The surface covered by the binder comprised an exposed strand and neighbouring helices of a HotDog ACOT-type domain-containing protein from Chloroflexota. All structures and binding effects described here were computed, not measured.

Target sequence: MNPFDRIFNRYRNFPDVDVSQGRSIAYSRSTTRRMMELIDANGHGNVHGGVIMRMVDEAAAIVAIKHSQSPTVVTARVERFDFLAPAFIGDVVSVNCTMHYVGRSSMEVGVEVTAEDLINREIRKIASSYVIYVALDENRKPRPVPPLLAENEEEAKIIEYARQRRLRRQKIDEEFKQLQETNDAQ

Starting 69-residue minibinder: RVYRAHLFFRGLDYSFEIYADRDRVRVHLSDGRRKDVRARFRGNIAYFRVDRTNFAAELDGDRVFFYVS

Structure prediction before any mutation:
Amino acid sequence: MNPFDRIFNRYRNFPDVDVSQGRSIAYSRSTTRRMMELIDANGHGNVHGGVIMRMVDEAAAIVAIKHSQSPTVVTARVERFDFLAPAFIGDVVSVNCTMHYVGRSSMEVGVEVTAEDLINREIRKIASSYVIYVALDENRKPRPVPPLLAENEEEAKIIEYARQRRLRRQKIDEEFKQLQETNDAQ
Amino acid sequence: RVYRAHLFFRGLDYSFEIYADRDRVRVHLSDGRRKDVRARFRGNIAYFRVDRTNFAAELDGDRVFFYVS
Repeated sequence: MNPFDRIFNRYRNFPDVDVSQGRSIAYSRSTTRRMMELIDANGHGNVHGGVIMRMVDEAAAIVAIKHSQSPTVVTARVERFDFLAPAFIGDVVSVNCTMHYVGRSSMEVGVEVTAEDLINREIRKIASSYVIYVALDENRKPRPVPPLLAENEEEAKIIEYARQRRLRRQKIDEEFKQLQETNDAQ
Repeated sequence: RVYRAHLFFRGLDYSFEIYADRDRVRVHLSDGRRKDVRARFRGNIAYFRVDRTNFAAELDGDRVFFYVS
């Protein structure tokens, strides 16, 4: 038995989760921080957008896994990714992730990315996004997740805004279907 | 006239050049592939497909907002 078989046996533990019990936004909130090094940057000293994007995907998945208690989640969508400013070598990049909405098996994680210049004590917002995950069971089928609970008015607004985003999403989905149909006909 | 953007989705880094005046998107993938695909515009939103992945790019001044599924 190779050592990777031993590691992956842990991913066979899909605990029973009582989906009648909700979980607060705070339950799964997570921040991932990393200092930007030379290898993270292009020849001009700007951190590659792909480094930031990969950090976002990994950090947001932590929130989805904590909320669902599913060791397996899949990235279903990325929405409204917005690069606001560059990050530089020496910056500490923080990826702040908060659950915004939960469906039956889907989870929408809100992401805010900041870069901190430790020497000048400046913090800049460099990106924001929403990443949508689906929790999977051991057979790679969608799995129910606990509902999301708001503990105050600010959190209730977060969830309501996310619900409104889901309603507006329908137009984009209709256009994606037309792209698939056009491809299949051509 | 050309909008440039980067995106990471399901293990691939995408680099896009969106040519709004020609309804085209040039795509560079991290696995070395290059593609030129047709985009469908609905107002300020470009819709296009790369392999099995759907993209929508909302062009707002000099900013681009991405939707990927």

Each mutant was made from, and compared with, the best binder so far, termed the working design. Mutations were carried forward only where stated.

The first mutant combined H6E and R40Q. Binder H6, in the first strand, grazed target M53 and F83, while R40 hydrogen-bonded to target T182. Predicted binding strength seemed level with the working design. E6 made a backbone hydrogen bond to target R80 and Q40 rested on L179, gains perhaps offset by losses elsewhere.

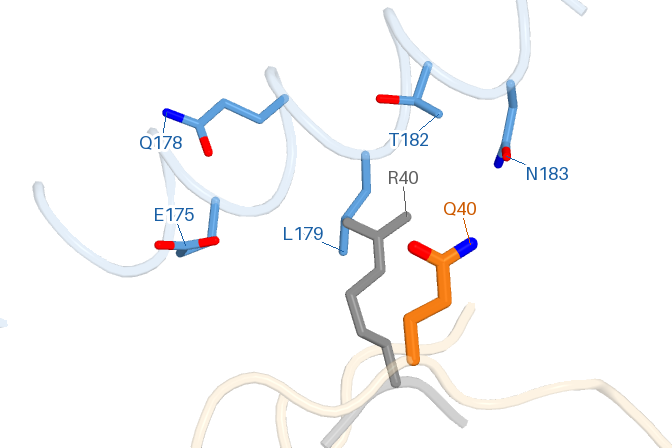
R40Q near target L179 and T182, with the old side chain gray, the new one orange and target residues blue. Here and below, any dashes link polar atoms that lie close in one sampled model; the text goes by what most predictions agree on, which may be fewer bonds.

L7I and F8V altered first-strand residues lying against target M53, with F8 also covering R54 and D57. Modelled binding was preserved. I7 made only glancing contacts and V8 kept just M53, suggesting that a small hydrophobic group could suffice at position 8.

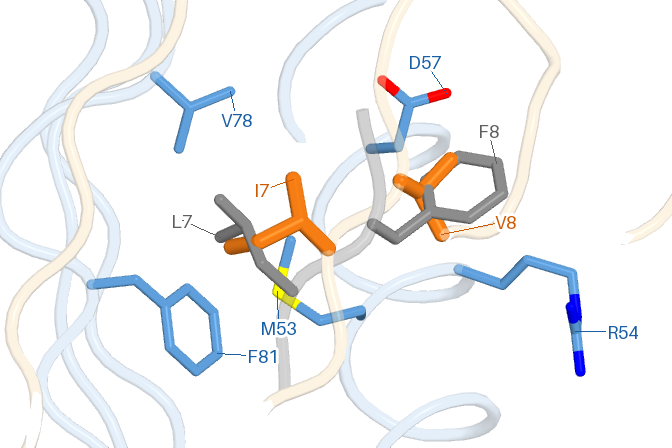
L7I and F8V beside target M53, R54 and D57.

V64W and F66Q lay in the eighth strand, where V64 brushed target F81 and F66 paired its backbone with R80 and F81. The mutations were predicted to preserve affinity. W64 remained peripheral and Q66 kept the pairing, which needs no particular side chain to form its hydrogen bonds.

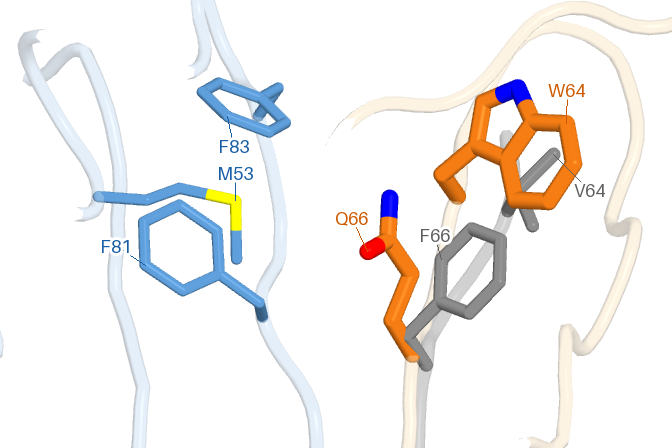
V64W and F66Q near target M53, F81 and F83.

R40M and E58T replaced the binder's hydrogen-bond partner for target T182 and its salt-bridge partner for R80. Seemingly, computed affinity was unchanged. M40 settled on target L179 and T58 had no lasting contact, so neither polar link appeared essential.

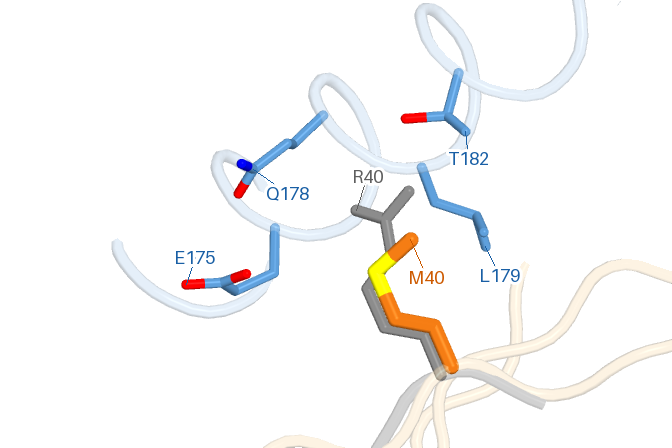
R40M beside target L179 and T182.

H6M and R42K changed the lightly engaged histidine and a fifth-strand arginine bonded to target E175 and Q178. The prediction was probably no real difference in affinity. M6 stayed marginal, while K42 lost Q178 but kept the salt bridge to E175, as its positive charge would allow.

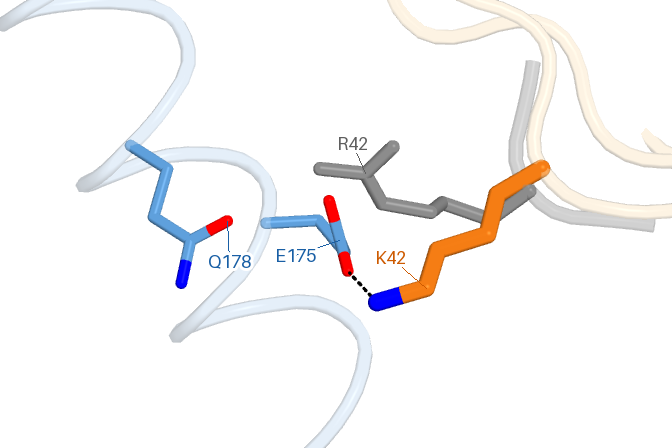
R42K with target E175 and Q178.

R10L and R63Y removed a loop arginine bonded to the backbone of target T75 and an eighth-strand arginine paired with D82. Predicted binding seemed weaker than for the working design. No reliable bound arrangement emerged, so the loss of these polar links was only a possible cause.

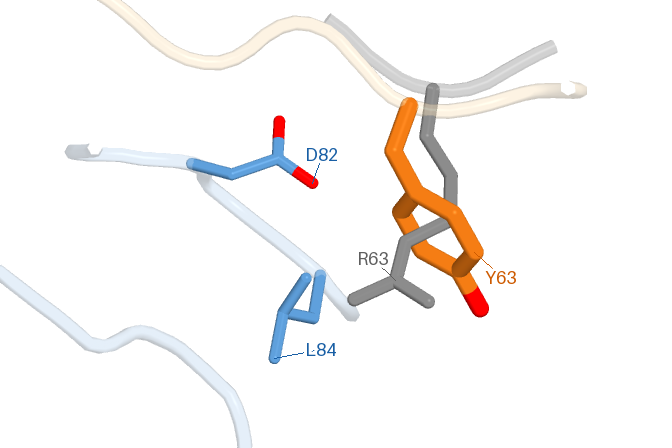
R63Y near target D82 and L84.

D13H and Y47M affected a salt bridge to target R54 and a ring lying on target helix residues I172, E175 and F176. Modelled binding was impaired. The binder could not be placed with confidence, and losing either the charge or the ring might have been responsible.

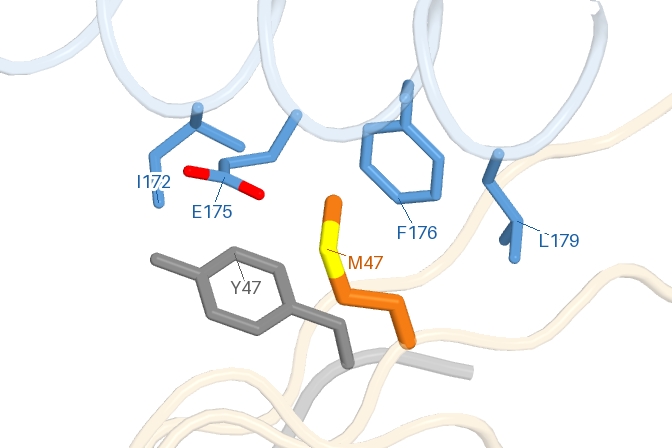
Y47M near target I172, E175 and F176.

K35L and F55V changed a fourth-strand lysine with no stable target contact and a seventh-strand phenylalanine that skimmed target F176. The pair was predicted to enhance affinity and entered the working design. Neither position gained contacts, and although binder R40 now leaned on target L179, the interface offered no clear explanation.

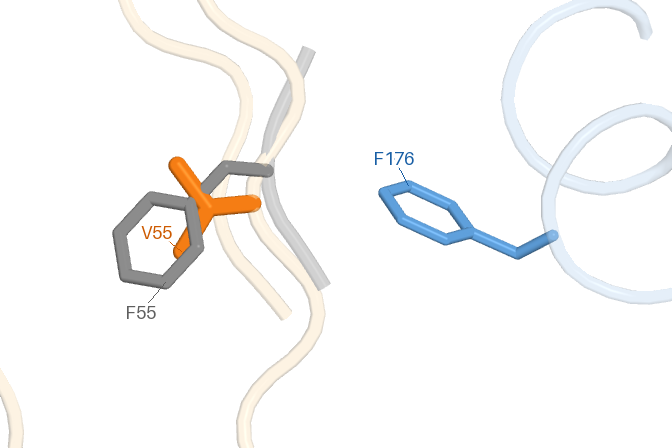
F55V beside target F176.

H6E and V55F altered residues in faint contact with the target, H6 at G49, G50 and M53, and V55 at F176. Computed affinity was apparently lower. E6 hydrogen-bonded to the backbone of target G49 and F55 still only skimmed F176, which left the decline unexplained.

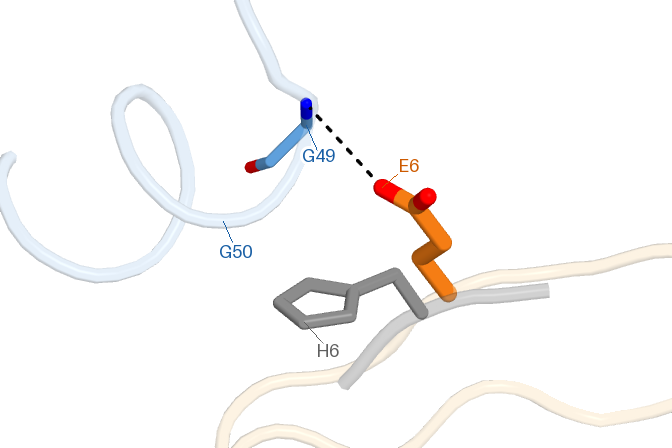
H6E beside target G49 and G50.

F9W and R42N changed a first-strand ring spanning target T75 to V78 and the arginine paired with E175. The prediction was probably a large loss of affinity. W9 no longer touched target A76, and N42 offered E175 a hydrogen bond in place of a salt bridge. A poorer fit of the larger ring, the missing charge, or both could have contributed.

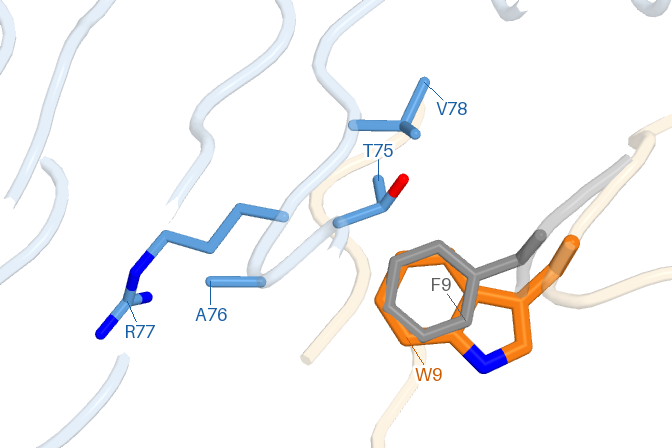
F9W against target T75, A76, R77 and V78.

R10S and N54M replaced the binder residues contacting target T75 and F176, respectively. Predicted binding strength seemed far below that of the working design. M54 extended to target L179 and Q180, but S10 lost contact and binder F8 shifted away from R54 and D57. Added packing on one helix apparently could not compensate for disruption elsewhere.

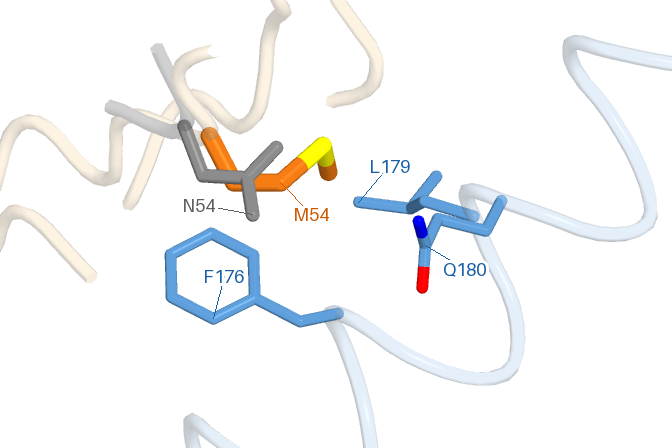
N54M near target F176, L179 and Q180, with the old binder laid onto the new pose.

H6Y and D13K changed the histidine near target G49 and the second-strand aspartate paired with R54. Binding in the model was impaired. Y6 scarcely reached target M53 and K13 found no steady partner. Placing a positive charge near the target arginine was a plausible cause, though it was not tested alone.

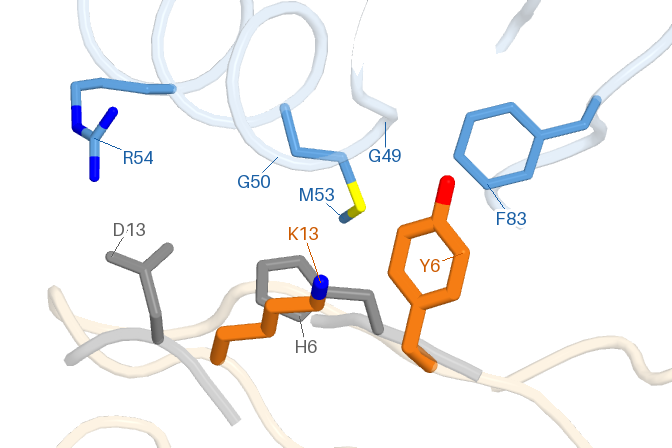
H6Y and D13K near target G49, M53 and R54.

L12I and F65N altered a second-strand leucine without steady target contact and an eighth-strand ring resting on target D82. They were predicted to raise affinity, and both joined the working design. I12 remained uninvolved, whereas N65 lay against target F81 and hydrogen-bonded to the backbone of D82. A small amide may have suited the exposed backbone of this strand better than a ring.

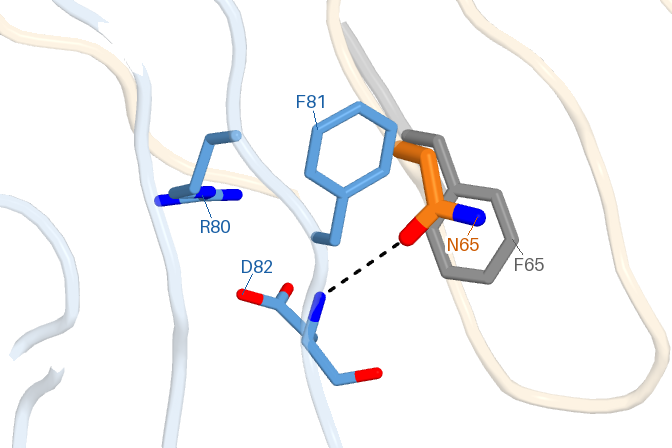
F65N beside target R80, F81 and D82.

N54V and V55W changed seventh-strand neighbours, the former seated on target F176 and the latter hardly reaching it. Seemingly, computed affinity was far lower. No dependable complex was obtained, so crowding by tryptophan and loss of the asparagine's polarity remained conjectures.

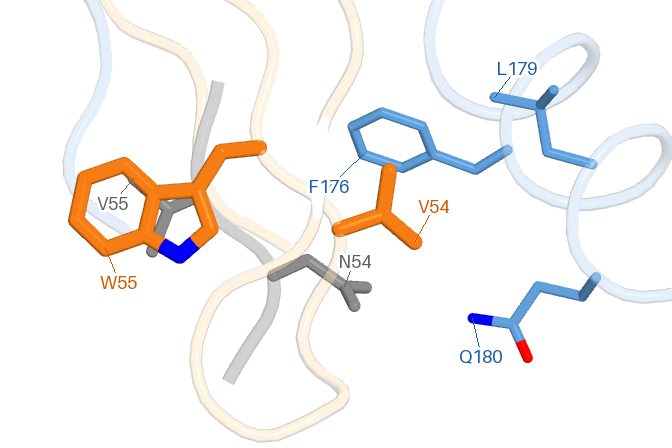
N54V and V55W near target F176, L179 and Q180.

F8N and N65F replaced the ring over target M53, R54 and D57 and the amide bonded to D82. The calculation pointed to a probable large loss of affinity. N8 retained only M53, and F65 lay on target R80 without the D82 hydrogen bond. Since valine had earlier been tolerated at position 8 with equally reduced contact, polarity there or the reversal at 65 seemed likelier causes than size.

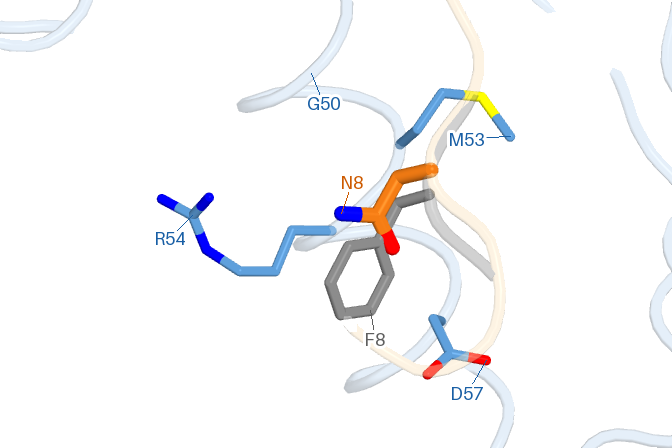
F8N beside target M53, R54 and D57.

F66L and Y67M removed eighth-strand rings, F66 having paired with target R80 and Y67 having touched E79, F81, R168 and I172. Predicted binding strength appeared level with the working design. L66 kept the backbone pairing and M67 lost only F81, suggesting that other hydrophobic side chains could serve here.

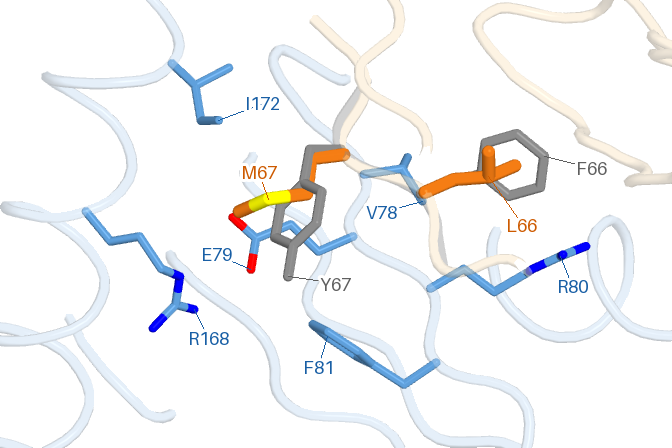
F66L and Y67M among target E79, R80, R168 and I172.

H6E and V55F were then made again, with H6 now forming a backbone hydrogen bond to target R80 and V55 still grazing F176. Modelled binding was improved, and both mutations were kept. E6 retained the R80 bond, lay against target G49 and hydrogen-bonded to the backbones of G49 and G50, while F55 stayed marginal. Carboxylates suit the free backbone amides at the start of a helix. Because the same pair had fared worse before L12I and F65N, those mutations may have positioned the binder to use this site.

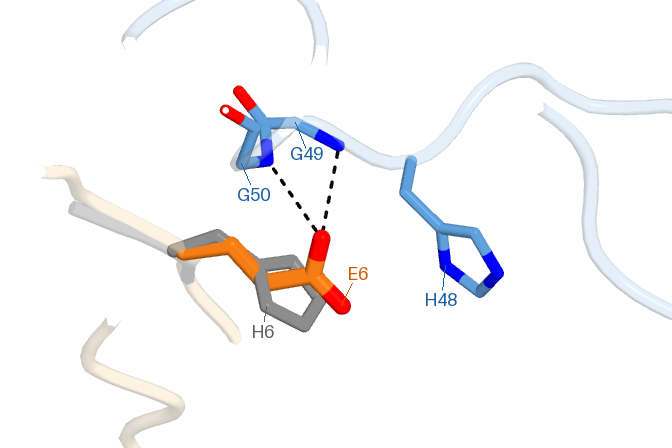
H6E beside target H48, G49 and G50.

R10L and R49Q replaced the loop arginine resting on target T75 and a sixth-strand arginine brushing Q180. The pair was predicted to reduce affinity. L10 and Q49 touched these partners only lightly, and the bonds from binder E6 to target G50 and from V64 to R80 disappeared. Loosening the loop may have shifted the adjoining strands.

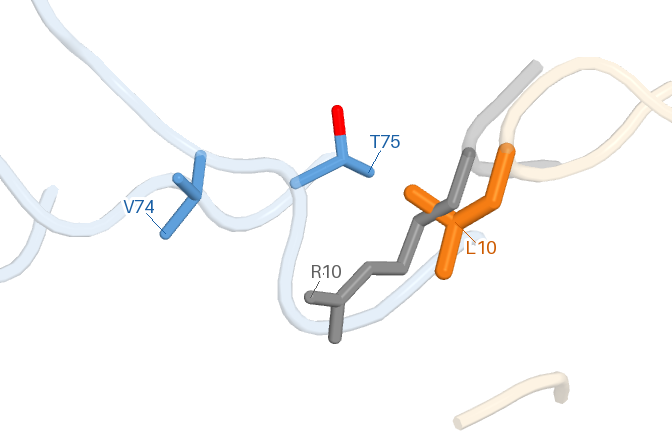
R10L near target V74 and T75.

The best design overall carried H6E, L12I, K35L and F65N, with F55 restored. It was predicted to bind far better than the start, through a confidently modelled interface.

Final sequence: RVYRAELFFRGIDYSFEIYADRDRVRVHLSDGRRLDVRARFRGNIAYFRVDRTNFAAELDGDRVNFYVS

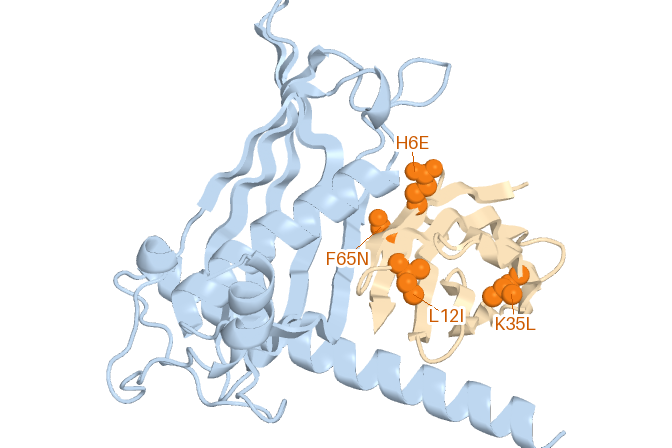
The final complex, with the target pale blue, the binder pale orange and side chains that differ from the start as orange spheres.

Taken together, the predictions favored a binder whose eighth strand paired with the backbone of target V78 and R80, with some freedom of side chain at binder positions 64, 66 and 67. They favored a small amide at 65 for target D82 and, in that setting, glutamate at 6 for G49 and G50. Hydrophobic contact came from a nonpolar residue at 8 on target M53, phenylalanine at 9 along T75 to V78, and tyrosine at 47 on the helix bearing F176, supported by binder N54 and A56. The preferred charges were an acid at 13 for target R54, a base at 42 for E175, and arginine at 10 beside T75.

Every mutant lacking binder R10 fared worse. The predictions also argued against removing the charges at 13 or 42, replacing Y47 or N54, placing asparagine at 8, or introducing tryptophan at 9 or 55, although each of these cautions rested on mutations made in pairs.